# Refining a nanobody against a bacterial DUF2185 protein

The starting design was a nanobody that sat across the strands and loops of a bacterial DUF2185 domain-containing protein.

Target: MKFPFEDAPNMATITCCHVIDREKPILYVSHDADDGMWQFLCGEVHELEDGKIVSLYKIFDMDNTVGALYKMPCGYCAERAAVTEGWTIRKK

Starting nanobody: QLQLVESGGGLVQAGGSMRLSCAASGSSSGYIDGWHRQAPGKQRELVAAIVGGTTYYDDSVKGRFTISRDNTKNTVYLQMNSLKVEDTAVYYCARFVPFRDQRNYWGQGTQVTVSS

The predicted pose of the binder on its target:
């Protein structure tokens, strides 16, 4: 599976410990306008201590289905009910 | 109201060291502390951050830069050692609310110029 993002593979992204520890799937993706960074989160309510910073490549390696969002512009987010469902994209 | 003020920038020779400071007003809870930089003609990039109890560093600065926090002074520091010409940039401290309510607060920036 080819890395589809135009962003550098080593670009920093925000995720949560639930995703990194493989306890919960990625259900929410944000491409933030303020800093151009991506976030990849599970569906839980998060506390600050849940936050982790990893490379964009690390996220894609863990779950390549996020690659479908490679063209999602800054200021948008996407949600899905389960890994097997499609993404619903909206402006933030 | 949250305000961020950077200090400590200036001119330094390659191989030298410099410490940047970012003094914050108001409460510090609920934020990720970070330093970004923007070189001429380039996009702003995350250099270092404190996330929960851990630190993050961009690969280009690992082993040379150290981010730290003094809670009693509500101040975040960036210690920069073994500086290279490529480190020349405007450095911004930032506090950001992560996750679904993402929002950044920025300082005005401080110039760091590394001469060979």

Numbering is sequential along each chain, not by an antibody scheme, and residues belong to the binder unless assigned to the target. CDR2 rested on target A12, G51 and I53. In CDR3, F99 lay against target L41 and H46, while the end of the loop ran past the target's acidic D32, D34 and D35. All structures and outcomes here were predicted by computer, and none was measured in an assay.

## The CDR2 face and the CDR3 loop

The first variant changed Y to R at position 56 and F to G at position 99. Y56 had touched target A12 and I53, and F99 had contacted target Q39, L41, H46, E47 and G51. Predicted affinity decreased sharply. R56 kept the tyrosine's partners, but G99 only grazed the target and the nanobody shifted, probably for want of the ring.

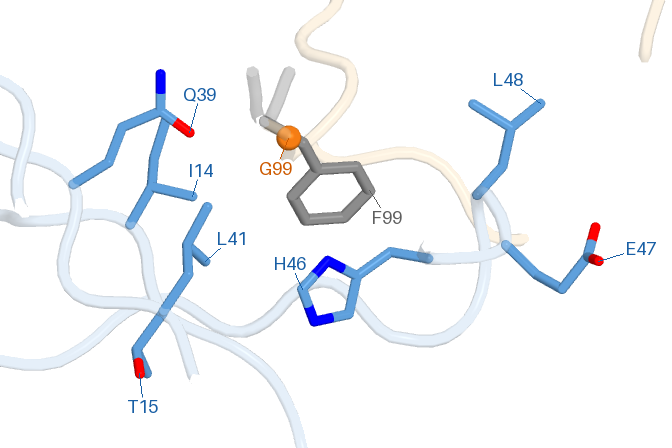
F to G at position 99 near target Q39, L41 and H46, with the old side chain gray, the new orange and the target blue. These views use one predicted model apiece and draw its polar contacts as dashes; a bond that most other predictions lack is treated as absent in the text.

Next came Y to W at position 56, over target A12 and I53, and N to V at position 104, which had hydrogen-bonded to target D34 and D35. This variant was predicted to bind more tightly and became the current lead. W56 kept the same partners, while V104 retained the backbone bond to target D34 and packed against both aspartates. Closer packing at either site could explain the gain.

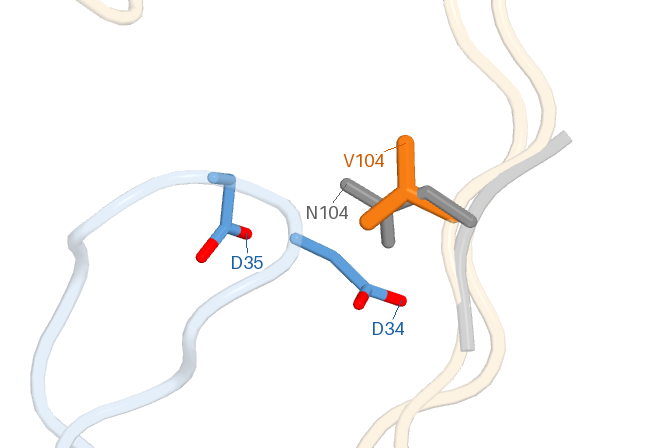
N to V at position 104 beside target D34 and D35.

S to T at position 29, which had no stable contact, accompanied V to L at position 51, over target G51 and I53. The pair was predicted to impair binding. L51 also reached target L48 and K52, but I32 moved from target L48 to I14, suggesting that leucine disturbed the neighboring packing.

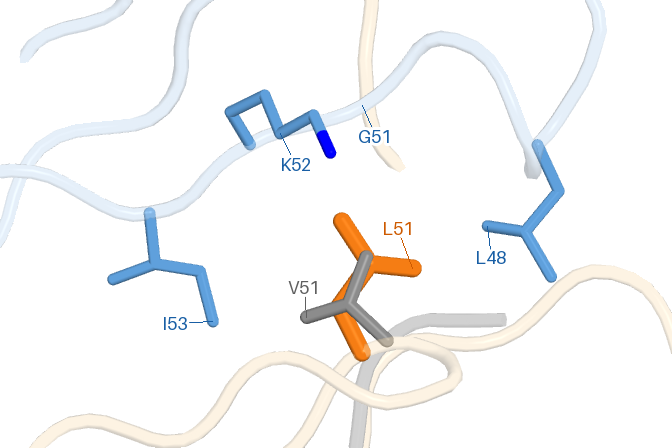
V to L at position 51 among target L48, G51, K52 and I53.

## CDR3 and the acidic patch

F to K at position 96, against target I14, was paired with Q to P at position 102, against target D32, D34 and Q39. Predicted affinity increased, and both edits were carried forward. K96 still touched target I14 and added salt bridges to target D32 and D35, while P102 rested on target D32. Lysine's long chain and charged tip plausibly suited this mixed surface, and proline may have stiffened the loop.

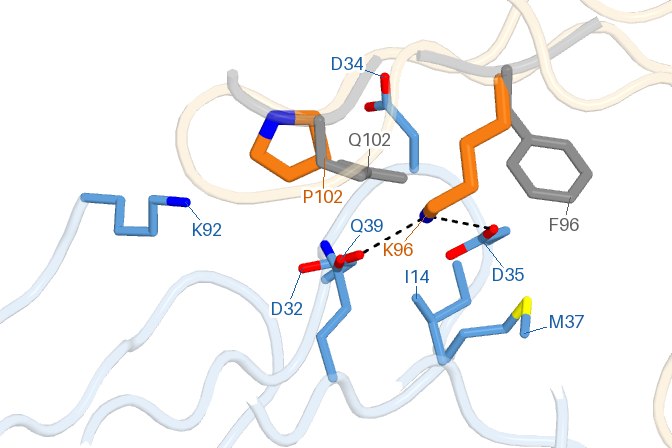
F to K at position 96 and Q to P at position 102 near target I14, D32 and D35.

Another variant changed G to L at position 30, which skimmed target L48, and P to D at position 102, on target D32. It was a poorer predicted binder than the current lead. L30 remained peripheral. D102 formed a salt bridge with target K92 but sat beside target D32, where repulsion may have outweighed that gain.

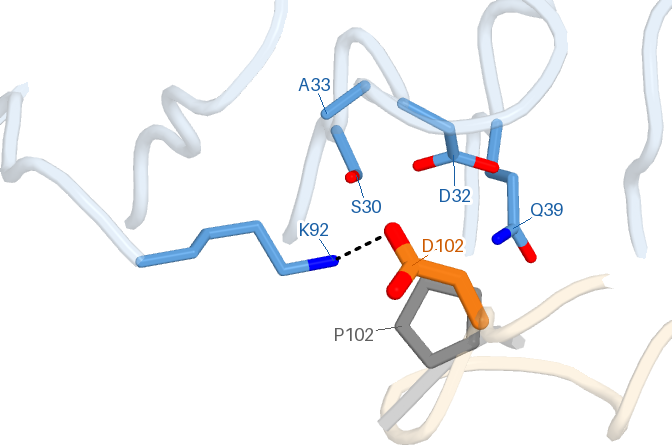
P to D at position 102 near target D32 and K92.

G to F at position 30, near target L48, came with K to N at position 96 and F to I at position 99. K96 had paired with target D32 and D35, and F99 had lain against target L41 and H46. This variant was predicted to bind much more weakly. It could not be placed reliably, so the loss of the charge and the ring is only a likely explanation.

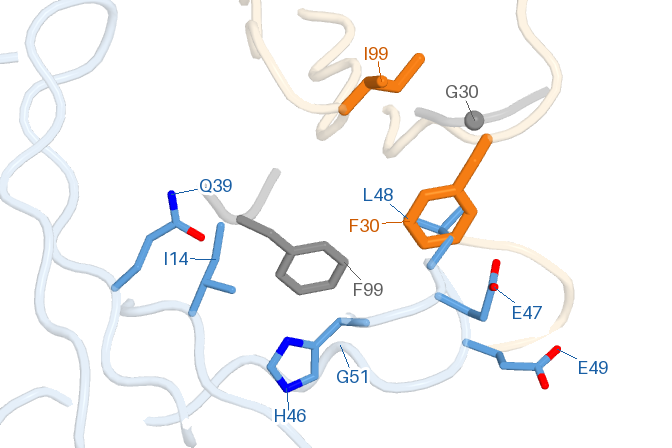
F to I at position 99 and G to F at position 30, laid onto the earlier pose near target H46, L48 and E49.

F to W at position 99, in the hollow by target L41, was combined with R to F at position 100, which had touched target Y28 and paired with target E79. Predicted binding was about the same, and the current lead stayed. W99 kept the contacts with target L41 and H46, while F100 packed against target Y28, G43 and E44, perhaps offsetting the lost salt bridge.

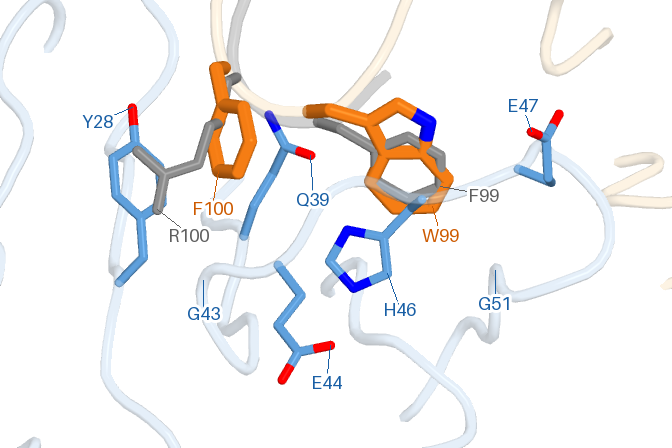
F to W at position 99 and R to F at position 100 near target Y28, E44 and H46.

P to D at position 102, on target D32, was then paired with R to T at position 103, which brushed target D34. Predicted affinity decreased. T103 stayed marginal, while D102 again put a negative charge beside target D32, the likelier cause.

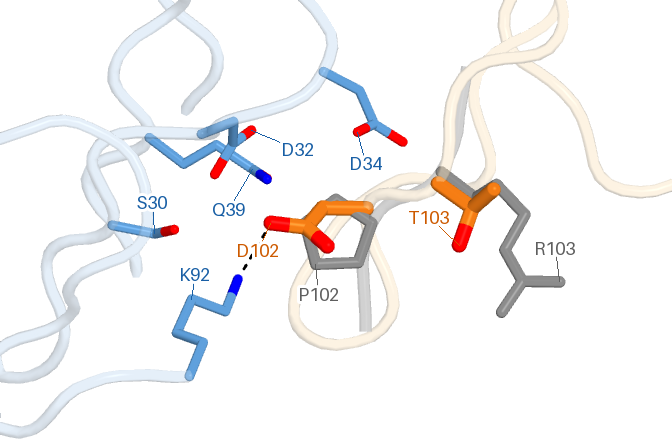
P to D at position 102 and R to T at position 103 near target D32, D34 and K92.

P to E at position 98 and R to E at position 100 replaced residues touching target L48 and target Y28, E79 and K92, respectively. The edits were predicted to impair binding severely. E98 found no stable partner, and E100 lost the salt bridge to target E79. Extra negative charge probably suited this acidic surface poorly.

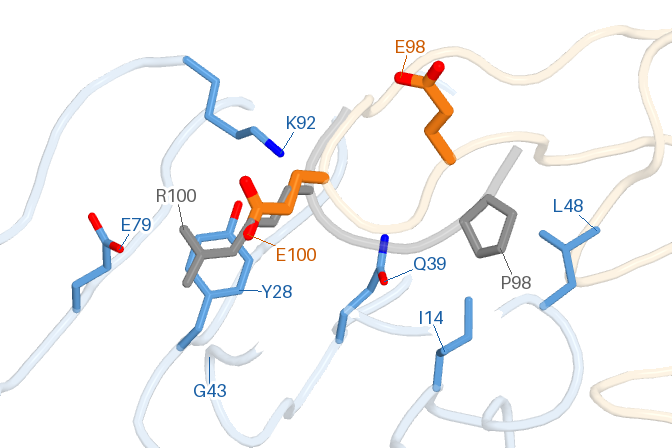
P to E at position 98 and R to E at position 100 near target Y28, L48 and E79.

## The hydrophobic strands and the neighboring hollow

One variant combined I to M at position 32, V to L at position 51 and T to S at position 54. I32 had touched target I14, V51 had touched target G51 and I53, and T54 had no lasting partner. A better predicted binder, it became the current lead. M32 spanned target I14, M37 and I53, L51 added target I14, L48 and K52, and S54 hydrogen-bonded to the backbone of target I53. W56 and D59 also gained hydrogen bonds to target N10. Since L51 had earlier appeared in a poorer variant, its value may depend on its neighbors.

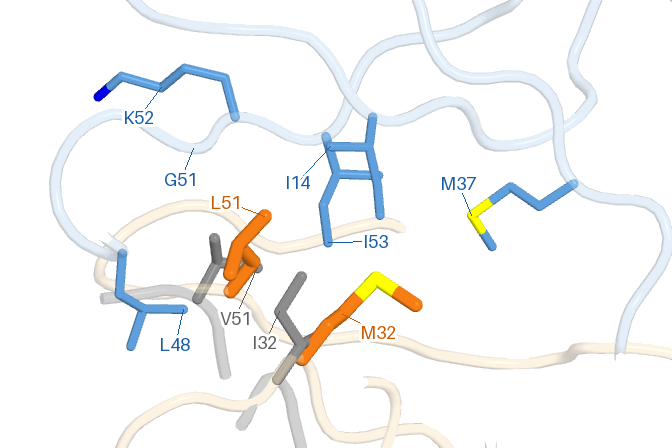
I to M at position 32 and V to L at position 51 against target I14, M37 and I53.

S to D at position 54, P to D at position 98 and F to H at position 99 altered contacts with target I53, target L48 and the hollow, respectively. Predicted affinity fell steeply. D54 kept the hydrogen bond, but D98 made no stable contact and H99 lost target I14, E47, L48 and G51. Reduced hydrophobic packing by CDR3 was the likely cost.

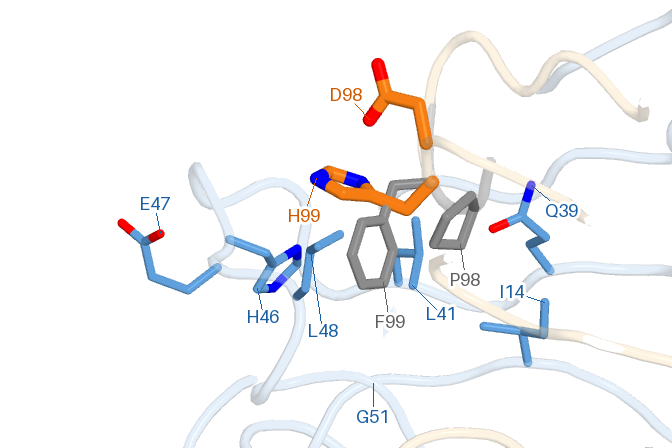
P to D at position 98 and F to H at position 99 near target L41, H46 and L48.

S to V at position 28 and G to S at position 53, both without stable contacts, joined P to V at position 98, on target L48. Predicted binding was essentially unchanged, and none was kept. V28 stayed clear, S53 grazed target K52, and V98 touched target I14, apparently trading one hydrophobic contact for another.

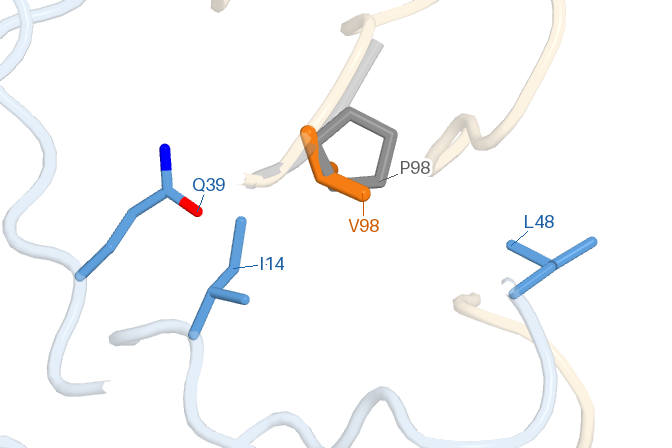
P to V at position 98 near target I14 and L48.

S to Q at position 54, by target K52 and I53, accompanied F to N at position 99, in the hollow. The variant was predicted to bind more weakly. Q54 preserved the hydrogen bond, whereas N99 kept only its backbone bond to target Q39, pointing again to the missing ring.

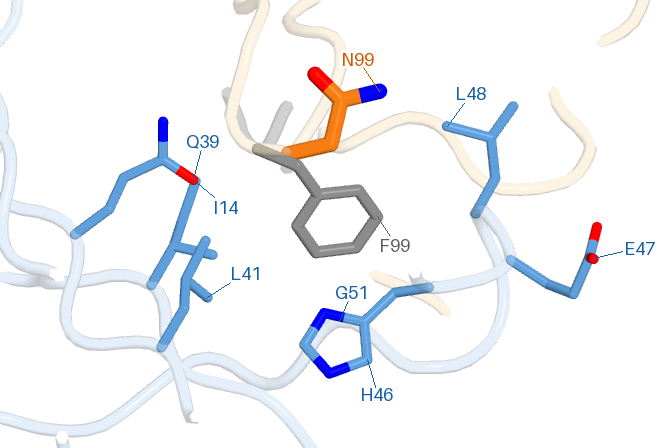
F to N at position 99 near target Q39, L41 and H46.

S to T at position 29 and G to S at position 53, neither with a regular partner, came with P to V at position 98, on target L48. Predicted affinity held level, leaving the current lead in place. T29 and S53 made little or no contact, and V98 again met target I14, a seemingly even exchange.

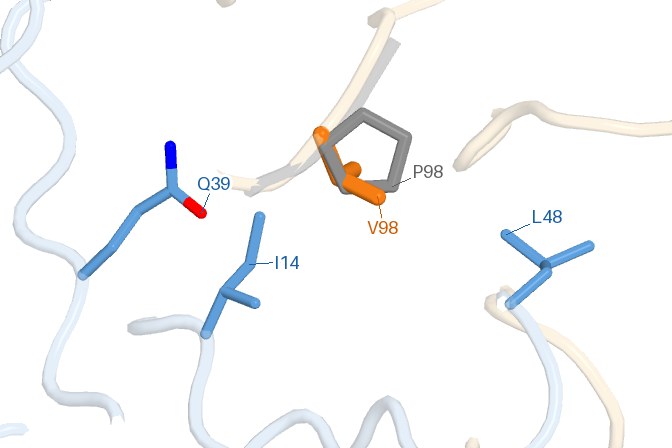
P to V at position 98 beside target I14, Q39 and L48.

G to L at position 30 and R to K at position 103, both at the fringe, joined L to Q at position 51, whose partners included target I14, L48 and K52. The result was a poorer predicted binder. L30 reached target E49 and K103 stayed marginal, but Q51 lost those partners, suggesting that a polar amide fitted the patch badly.

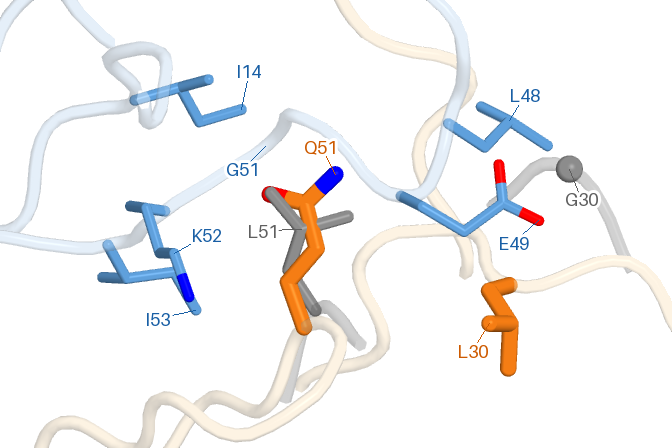
L to Q at position 51 and G to L at position 30 near target L48, E49 and I53.

Y to V at position 31, which skimmed target L48, was paired with W to V at position 56, which contacted target N10, M11, A12 and I53. Predicted affinity decreased greatly. V31 had no stable contact, and V56 lost target N10 and M11. Valine lacks tryptophan's reach and ring NH, which probably mattered, although losing Y31 may have contributed.

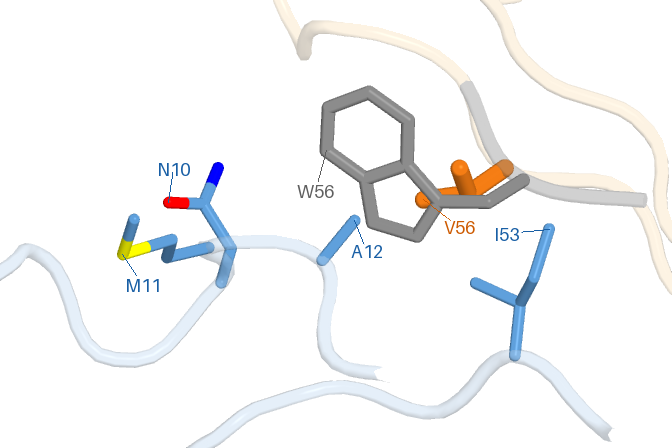
W to V at position 56 near target N10, M11, A12 and I53.

L to E at position 51, W to S at position 56 and F to H at position 99 changed two residues on target I53 and one in the hollow. This variant was a far poorer predicted binder. Its placement was too uncertain to assign contacts, but making all three hydrophobic residues polar plausibly removed much of the packing.

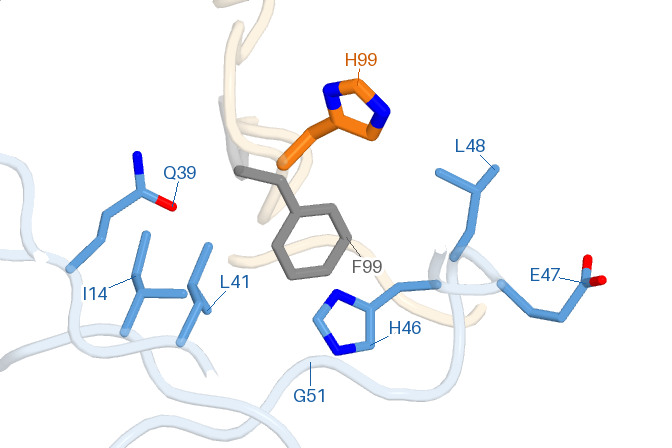
F to H at position 99 near target I14, L41 and H46.

## The end of CDR3

P to V at position 98, P to D at position 102 and V to A at position 104 replaced residues lying on target L48, D32 and the D34–D35 pair, respectively. Together they were predicted to impair binding. V98 met target I14, D102 faced target D32 while pairing with target K92, and A104 kept only its backbone bond. Repulsion and lost packing may both have contributed.

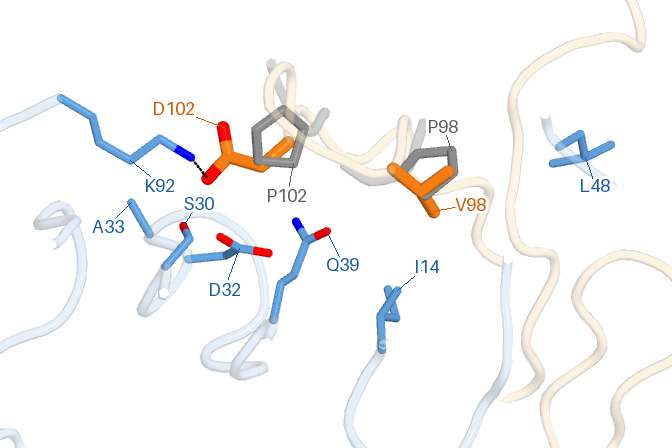
P to V at position 98 and P to D at position 102 near target I14, D32 and K92.

I to W at position 50, which grazed target I53, came with P to Q at position 102, on target D32. The variant was predicted to bind more weakly. W50 stayed marginal, Q102 added contacts with target A33 and K92, and W56 lost target M11. These contacts did not clearly explain the result.

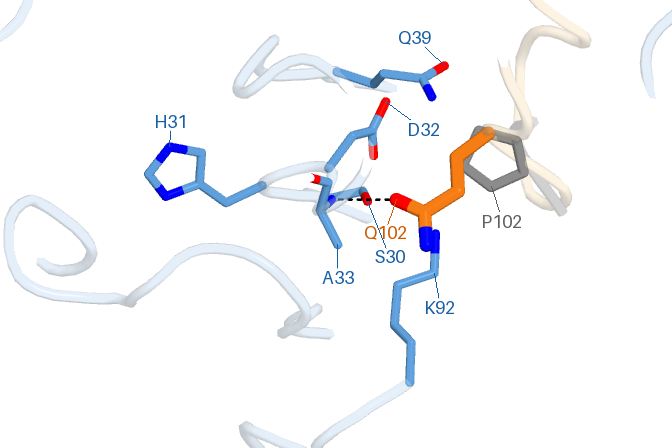
P to Q at position 102 near target D32, A33 and K92.

## The whole interface

The best design carried M32, L51, S54, W56, K96, P102 and V104. It was predicted to bind far more tightly than the start, with a confidently modelled interface.

Final nanobody: QLQLVESGGGLVQAGGSMRLSCAASGSSSGYMDGWHRQAPGKQRELVAAILGGSTWYDDSVKGRFTISRDNTKNTVYLQMNSLKVEDTAVYYCARKVPFRDPRVYWGQGTQVTVSS

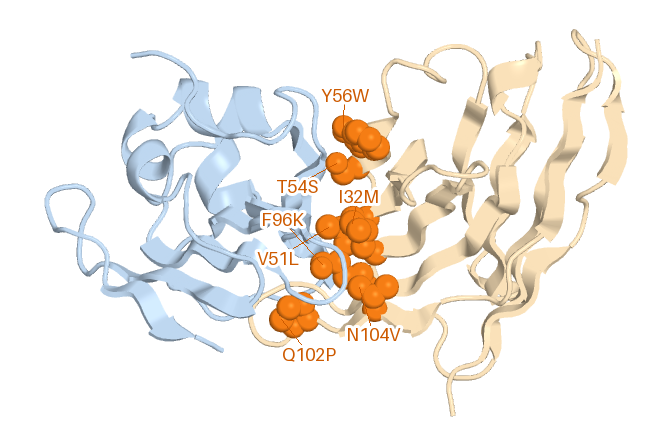
The final complex, with the target pale blue, the binder pale orange and side chains that differ from the start as orange spheres.

The predictions favor hydrophobic side chains over target A12, I14 and I53, supplied by M32, L51 and W56 and edged by hydrogen bonds from S54, W56 and D59. They favor a large, hydrophobic aromatic ring at position 99, against target L41 and H46. At the target's acidic patch, they favor a positive charge at position 96, with compact nonpolar P102 and V104 alongside. Position 98 tolerated valine, and position 100 tolerated phenylalanine next to W99.

They disfavor acidic residues at positions 98, 100 and 102, and small or polar replacements at positions 51, 56 and 99. Because every variant combined edits, these preferences for single positions remain inferences.